Scientist: The target is small ribosomal subunit protein bS6 from Natranaerobiales, and the binder is a nanobody, numbered sequentially along its chain.

Target: MRAYEVVYVLTPDLEEEQVEEKHNEFKSVIERYGGAPGEIDVWGKRRLAYEIDDYQEGIYALRKFQGENQVLTELERSLKMDESILRYLIARDEDA

Starting nanobody: DVQLVESGGGLVQPGGSLRLSCAYSGSRIFLDGVDWYRQAPGKERELVAGIEIGTVLEADSTNYADSVKGRFTISRDSAKNTVYLQMNSLKPEDTAVYYCNARIISPGGINDYWGQGTQVTVSS

Modelled complex:
């Protein structure tokens, strides 16, 4: 398995419980497809340099994980389909 | 904490080529995309080319102004944290200061950063 990081930005109008539910939802996607979710680094609410879908803020988190291509495919699909995700990026974790 | 530096400008004859570089650096940063802009004396800044960074599943998405389409190519080298603008078949009308604008995700949020500008002069 290879090491990756995902950074994602949630809409700012989610309550704390909804945010935690989202973090757990994406963690479960990683587990479901044979990946190993790692540490999550919650950055919190931050301003955006420009408006995304009429929002000027977002709730940021970074999660490390390990997996194979299927985990990447299904995680990205889940992030794209989720209306509360404003932006996301998945990158290889070169330091893992 | 994010640094952005353009380079590669200069003087070139019509029909010539130049390759501009936009190098970015910083701690815990993720490149979201880069746009190249240019501004000629007495004119407004205009978008030239852009690249939206793809994922493992999606290729990068590029776009170009009509005036440069087919002559300019934007590309990137992730290992060097650099985005390139290859400019071929240069014309006097391409003379301008070229700027890169990088959109970067970091612990400070999503922000855009501008380089200092690099002069491109196409003249005989």
């Amino acid at each position: 398995m290879r090491a990756y990081e995902v950074v994602y930005v949630l809409t700012p109008d989610l309550e704390e419980e909804q945010v935690e539910e989202k973090h757990n939802e994406f963690k479960s996607v990683i587990e479901r497809y044979g990946g190993a979710p790692g540490e999550i680094d919650v950055w919190g609410k931050r301003r955006l340099a420009y408006e995304i879908d009429d929002y000027q803020e977002g709730i940021y988190a970074l999660r490390k994980f390990q997996g194979e291509n299927q985990v990447l495919t299904e995680l990205e699909r889940s992030l794209k389909m989720d209306e509360s995700i404003l932006r996301y990026l998945i990158a290889r974790d070169e330091d893992a | 904490d994010v640094q952005l530096v353009e380079s590669g400008g200069g003087l070139v004859q019509p029909g010539g080529s130049l390759r501009l570089s936009c190098a970015y650096s910083g701690s815990r940063i993720f490149l979201d995309g880069v746009d190249w802009y240019r501004q000629a004396p007495g004119k407004e800044r205009e978008l030239v080319a852009g690249i939206e960074i793809g994922t493992v599943l999606e290729a990068d998405s590029t776009n170009y102004a009509d005036s440069v389409k087919g002559r300019f190519t934007i590309s990137r080298d992730s290992a060097k944290n650099t985005v390139y603008l290859q400019m071929n078949s240069l014309k006097p009308e391409d003379t301008a200061v070229y700027y890169c604008n990088a959109r970067i995700i970091s612990p400070g949020g999503i922000n855009d950063y501008w380089g200092q500008g690099t002069q491109v002069t196409v003249s005989s």

Where does it sit?

Colleague: Across the target's strands, including Val7, Trp43, Tyr60 and Arg87, its loop from Leu48 to Tyr50, and its helix bearing Glu76 and Lys80. However believable, these structures and binding effects are computed, not measured.

Scientist: Does the design L57F/N111F hold the target more firmly than the starting sequence?

Colleague: No, far less firmly, by prediction. Leu57 in CDR2 rests against the target's Leu72, Thr73 and Glu76, while Asn111 in CDR3 grazes its Ala49. With both swaps, no reliable pose emerges. The rings may be too bulky, but neither can be blamed alone.

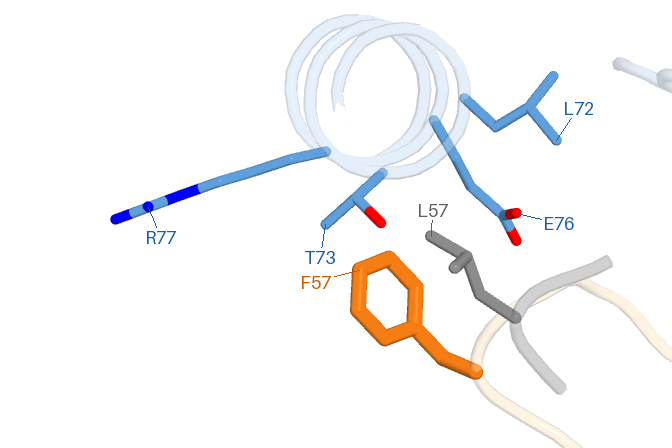
L57F beside target Leu72, Thr73, Glu76 and Arg77, with the old side chain gray, the new one orange and target residues blue. Here and below, any dashes link polar atoms that lie close in one sampled model; the text counts only contacts that most of the models share.

Scientist: Gain, loss or no change from E58S?

Colleague: Essentially no predicted change. Glu58 in CDR2 forms a salt bridge with target Lys80 but sits near the like-charged Glu76. Serine gives up both, so attraction and repulsion may have been cancelling.

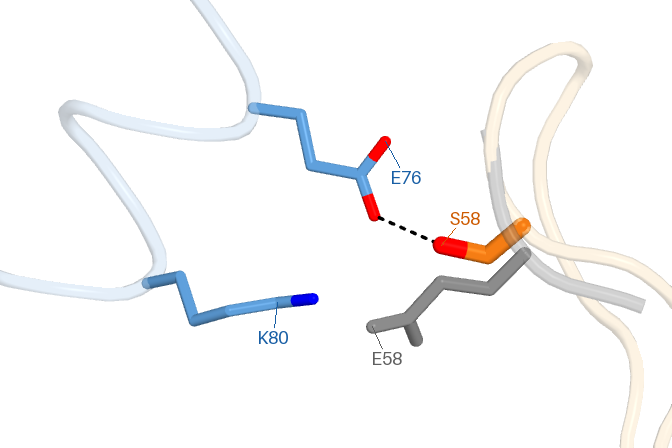
E58S with target Glu76 and Lys80.

Scientist: Tell me whether E52K affects binding.

Colleague: It doesn't appear to in the model. Glu52 in CDR2 has no lasting contact. Lysine brings positive charge near target Arg87, perhaps offsetting new backbone hydrogen bonds from binder Val56 and Leu57 to target Glu76.

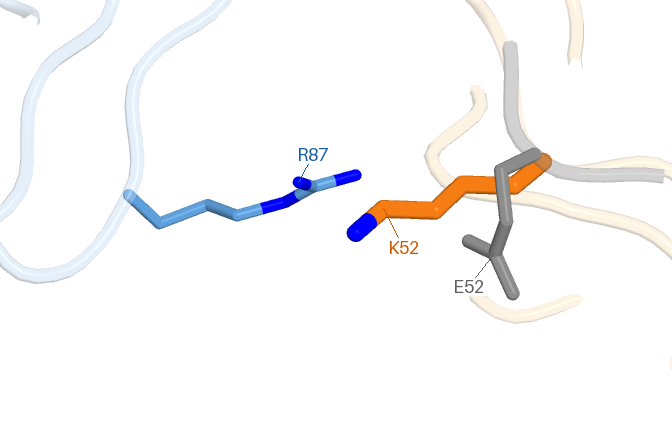
E52K with target Arg87.

Scientist: I'm curious whether L57S/I110H tightens the hold.

Colleague: No, it's predicted to be about as firm. Ser57 trades packing for hydrogen bonds to target Glu76 and Lys80. In CDR3, His110 keeps isoleucine's packing on target Leu48 and Tyr60 and its backbone bond to Ala49, adding Tyr50 but leaving Arg87. The starting design remains the parent sequence.

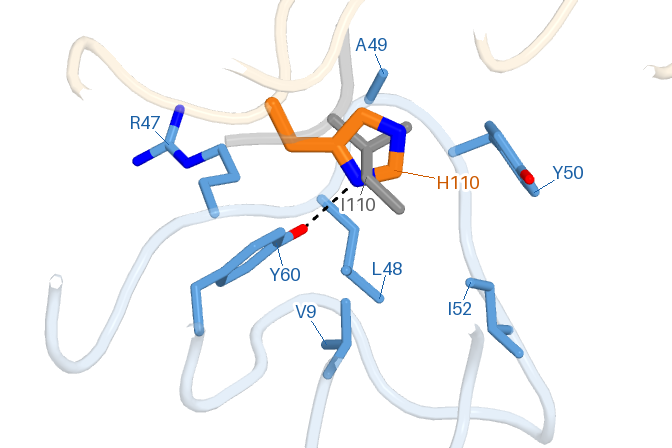
I110H with target Leu48, Ala49, Tyr50 and Tyr60.

Scientist: Gain or loss from I105M, or neither?

Colleague: A predicted loss. Ile105 in CDR3 nestles against target Val7, Tyr60 and Leu89, whereas methionine leaves the binder's placement uncertain. This hydrophobic patch may prefer a compact, branched side chain to a long, flexible one.

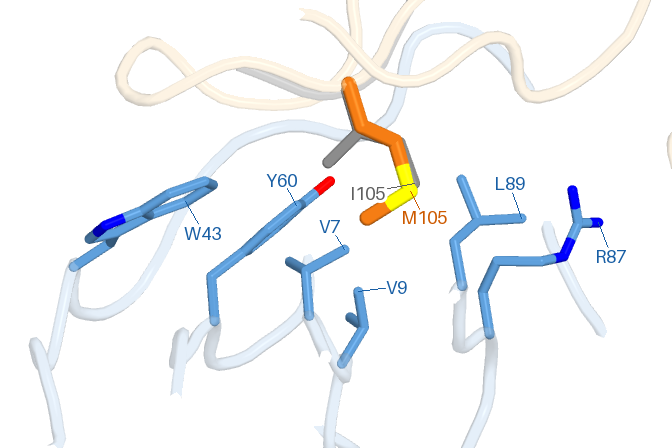
I105M with target Val7, Tyr60 and Leu89.

Scientist: Does R28N affect binding?

Colleague: Not appreciably, the predictions say. Arg28 in CDR1 forms a salt bridge with target Asp41, while asparagine only brushes Trp43 and Leu62. That bridge seems dispensable.

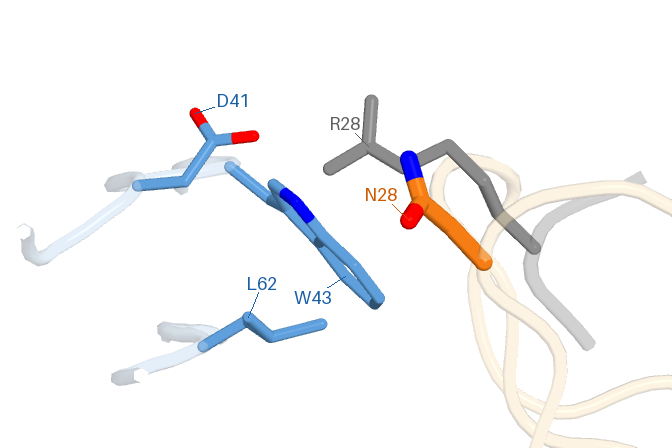
R28N with target Asp41, Trp43 and Leu62.

Scientist: Would D32E/I105Y bind more firmly than the parent sequence?

Colleague: No, much less firmly, as modelled. Asp32 in CDR1 hydrogen-bonds to target Tyr50 and pairs with Arg87's charge. Glutamate lengthens that side chain, tyrosine enlarges the one on the Val7 patch, and no trustworthy pose results. Either could spoil the fit.

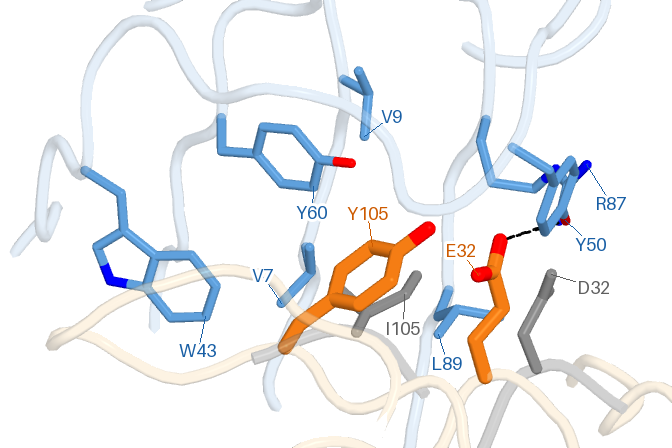
D32E/I105Y with target Val7, Tyr50, Tyr60, Arg87 and Leu89.

Scientist: Gain, loss or no change from I110L?

Colleague: A large predicted gain, making this the parent sequence. Leucine keeps the contacts with target Leu48, Ala49 and Tyr60, packs against Tyr50 instead of Arg87, and adds a backbone-to-backbone hydrogen bond with Arg47. Moving the branch away from the main chain may let CDR3 lie more snugly along the target's loop.

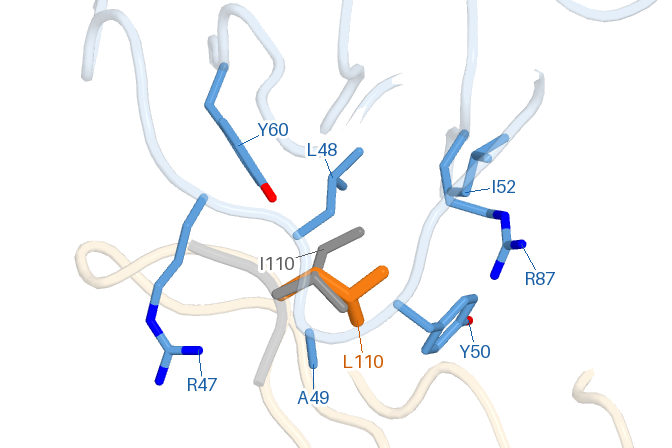
I110L with target Arg47, Leu48, Ala49, Tyr50 and Tyr60.

Scientist: Tell me whether E52K/I53A makes a difference.

Colleague: It seems to: predicted binding improves, and both swaps carry forward. Neither old CDR2 residue has a steady contact. Now Lys52 lies near target Arg87, and Ala53 grazes Arg87 and Leu89. Binder Asp32 and Thr55 gain packing on target Tyr50 and Tyr88, respectively. Perhaps the loop settles closer. E52K alone was neutral on an earlier parent, but alanine's contribution isn't isolated.

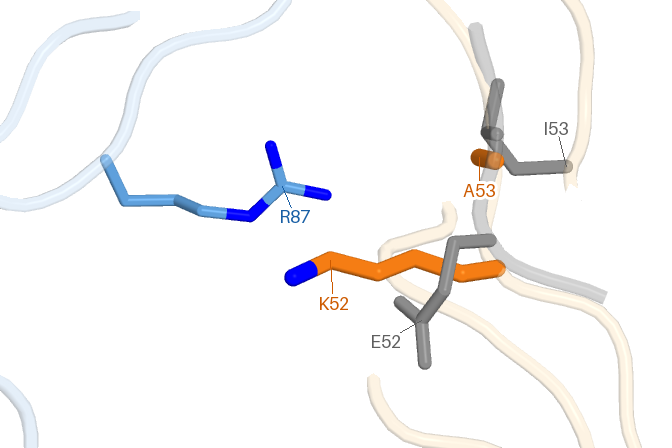
E52K/I53A with target Arg87.

Scientist: Does F30W give a firmer grip?

Colleague: No, about the same, by prediction. Phe30 in CDR1 covers target Glu5, Val7, Leu62, Leu89 and Ala91. Tryptophan loses Leu89 and Ala91, though its broader ring may compensate on the rest. Phenylalanine stays.

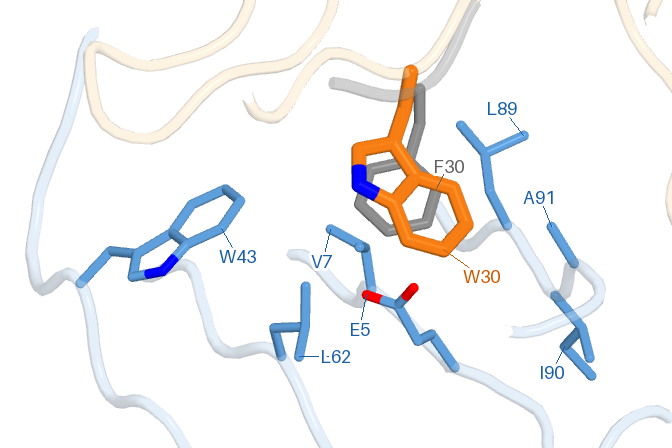
F30W with target Glu5, Val7, Leu62, Leu89 and Ala91.

Scientist: And going back with L110I: gain, loss or no change?

Colleague: A predicted loss. Isoleucine packs against target Leu48, Tyr50 and Tyr60, but the backbone bond to Arg47 disappears. That supports the idea that leucine helps by positioning the main chain.

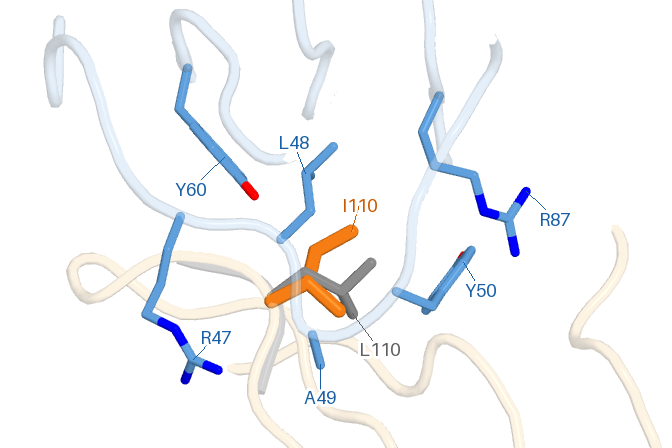
L110I with target Arg47, Leu48, Tyr50 and Tyr60.

Scientist: Tell me whether D32P affects binding.

Colleague: It seems to: modelled binding weakens sharply. Proline touches target Leu89 but gives up aspartate's hydrogen bond to Tyr50 and salt bridge with Arg87. Nonpolar packing appears a poor substitute for those interactions.

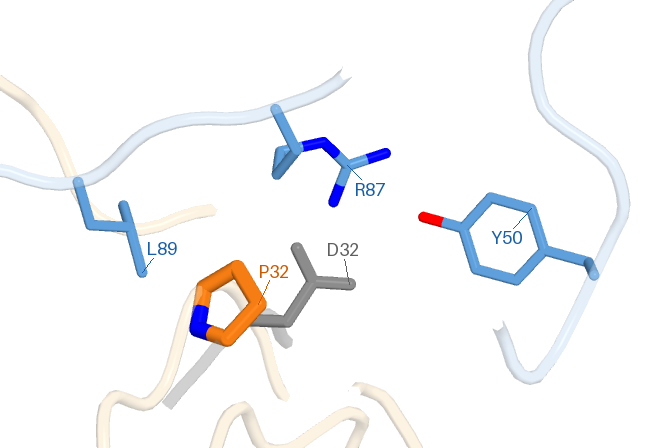
D32P with target Tyr50, Arg87 and Leu89.

Scientist: I'm curious whether R103F binds more firmly than the parent sequence.

Colleague: Yes, more firmly in the prediction, and it's kept. Arg103 in CDR3 leans on target Tyr50. Phenylalanine packs against both Tyr50 and Ala49, while binder Lys52 gains a hydrogen bond to Tyr50. An aromatic ring plausibly suits this nonpolar surface better than a flexible, charged chain.

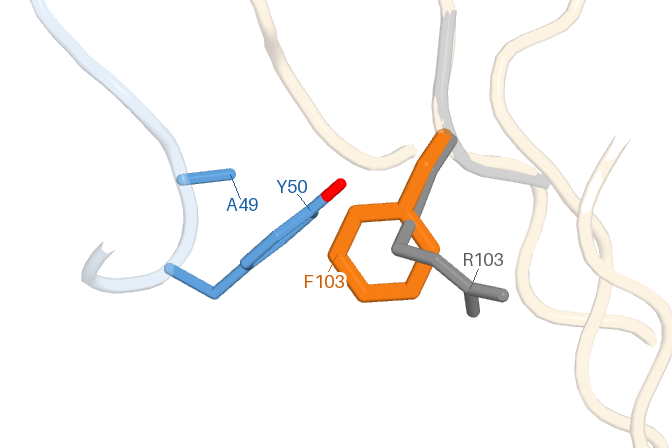
R103F with target Ala49 and Tyr50.

Scientist: Gain, loss or no change from I105L?

Colleague: A computed loss. Leucine retains isoleucine's contacts with target Val7 and Tyr60 and also reaches Trp43 and Leu89. The contacts don't explain the drop, though isoleucine's particular shape may matter.

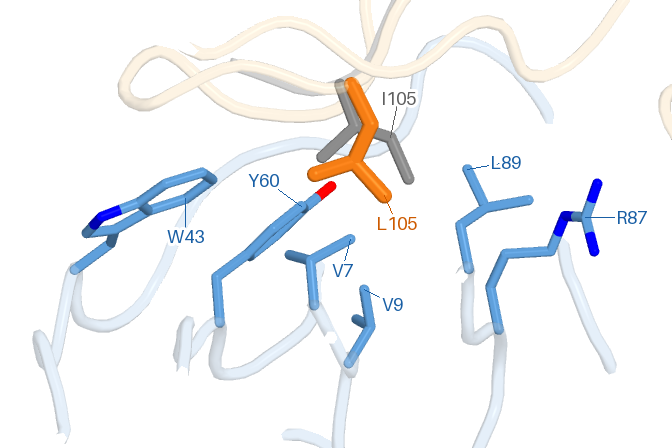
I105L with target Val7, Trp43, Tyr60 and Leu89.

Scientist: What does D32W/I105V do to binding?

Colleague: It's predicted to weaken greatly. Trp32 still hydrogen-bonds to target Tyr50 and packs on Arg87 and Leu89, but cannot form the salt bridge. The smaller Val105 keeps target Tyr60 and trades Val7 for Trp43. Binder Lys52 also loses its bond to Tyr50. Either swap could contribute.

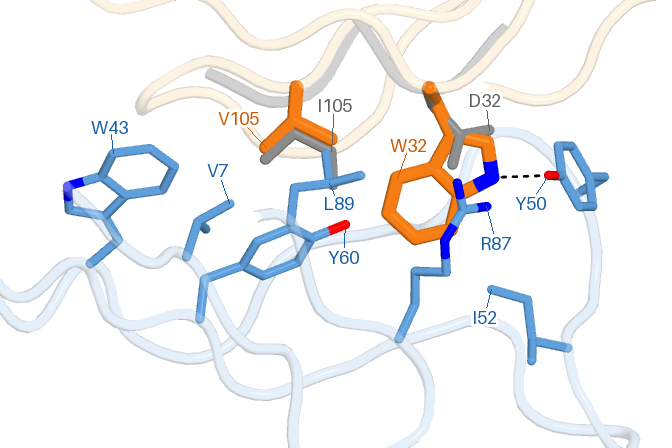
D32W/I105V with target Val7, Trp43, Tyr50, Tyr60 and Arg87.

Scientist: Is the target held more firmly with L57S/G109S?

Colleague: No, far less firmly, the model suggests. Leu57 lies against target Thr73 and Glu76, and Gly109 in CDR3 skims Arg46, Arg47 and Tyr60. With the serines, the pose becomes doubtful. L57S was tolerated alongside I110H, so I suspect position 109 needs glycine's small size or flexibility, but this pair can't establish that.

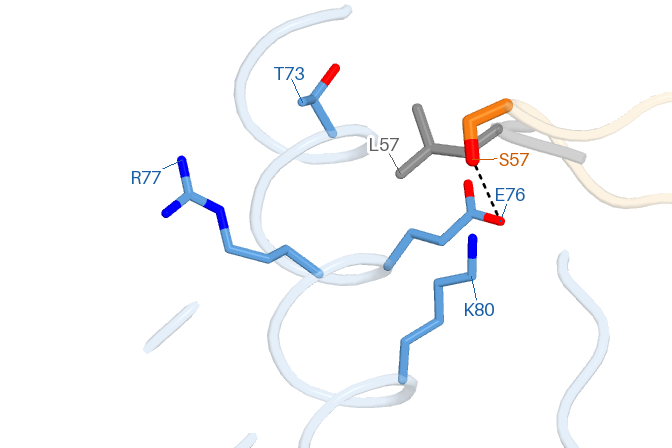
L57S with target Thr73, Glu76, Arg77 and Lys80.

Scientist: Gain, loss or no change from D32T?

Colleague: A large predicted loss. Threonine rests against target Arg87, without the salt bridge or the hydrogen bond to Tyr50. Binder Lys52 and Ala53 also lose their bonds to Tyr50 and Arg87, respectively. Aspartate seems to organize this whole polar cluster.

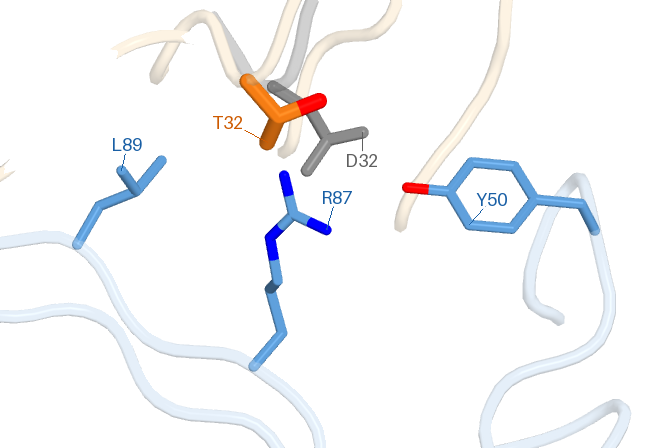
D32T with target Tyr50, Arg87 and Leu89.

Scientist: Which design comes out best overall?

Colleague: E52K/I53A/R103F/I110L, with a confidently modelled interface and much stronger predicted binding than the start.

Its sequence: DVQLVESGGGLVQPGGSLRLSCAYSGSRIFLDGVDWYRQAPGKERELVAGIKAGTVLEADSTNYADSVKGRFTISRDSAKNTVYLQMNSLKPEDTAVYYCNAFIISPGGLNDYWGQGTQVTVSS

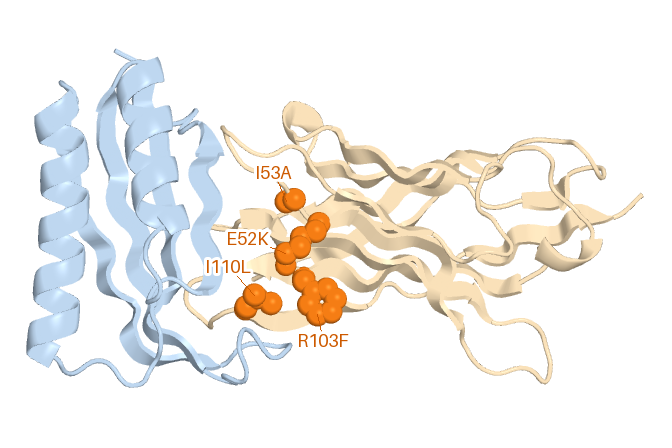
The whole final complex, with the target pale blue, the binder pale orange and side chains that differ from the start as orange spheres.

Scientist: So what does this target want from a binder?

Colleague: The predictions favor a short acidic residue, Asp32, between the target's Tyr50 and Arg87, and the branched Ile105 on its Val7 and Tyr60. Along the target's loop, they favor Leu110, bonding backbone to backbone with Arg47 and Ala49, and aromatic Phe103 against Ala49 and Tyr50. In the binder's CDR2, Lys52 and the small Ala53 help as a pair. Either phenylalanine or tryptophan serves at binder position 30, and the charges at 28 and 58 look optional.

They argue against replacing Asp32 or Ile105, returning to isoleucine at 110, or pairing phenylalanines at 57 and 111 or serines at 57 and 109. Touching more of the target is no guarantee of better predicted binding.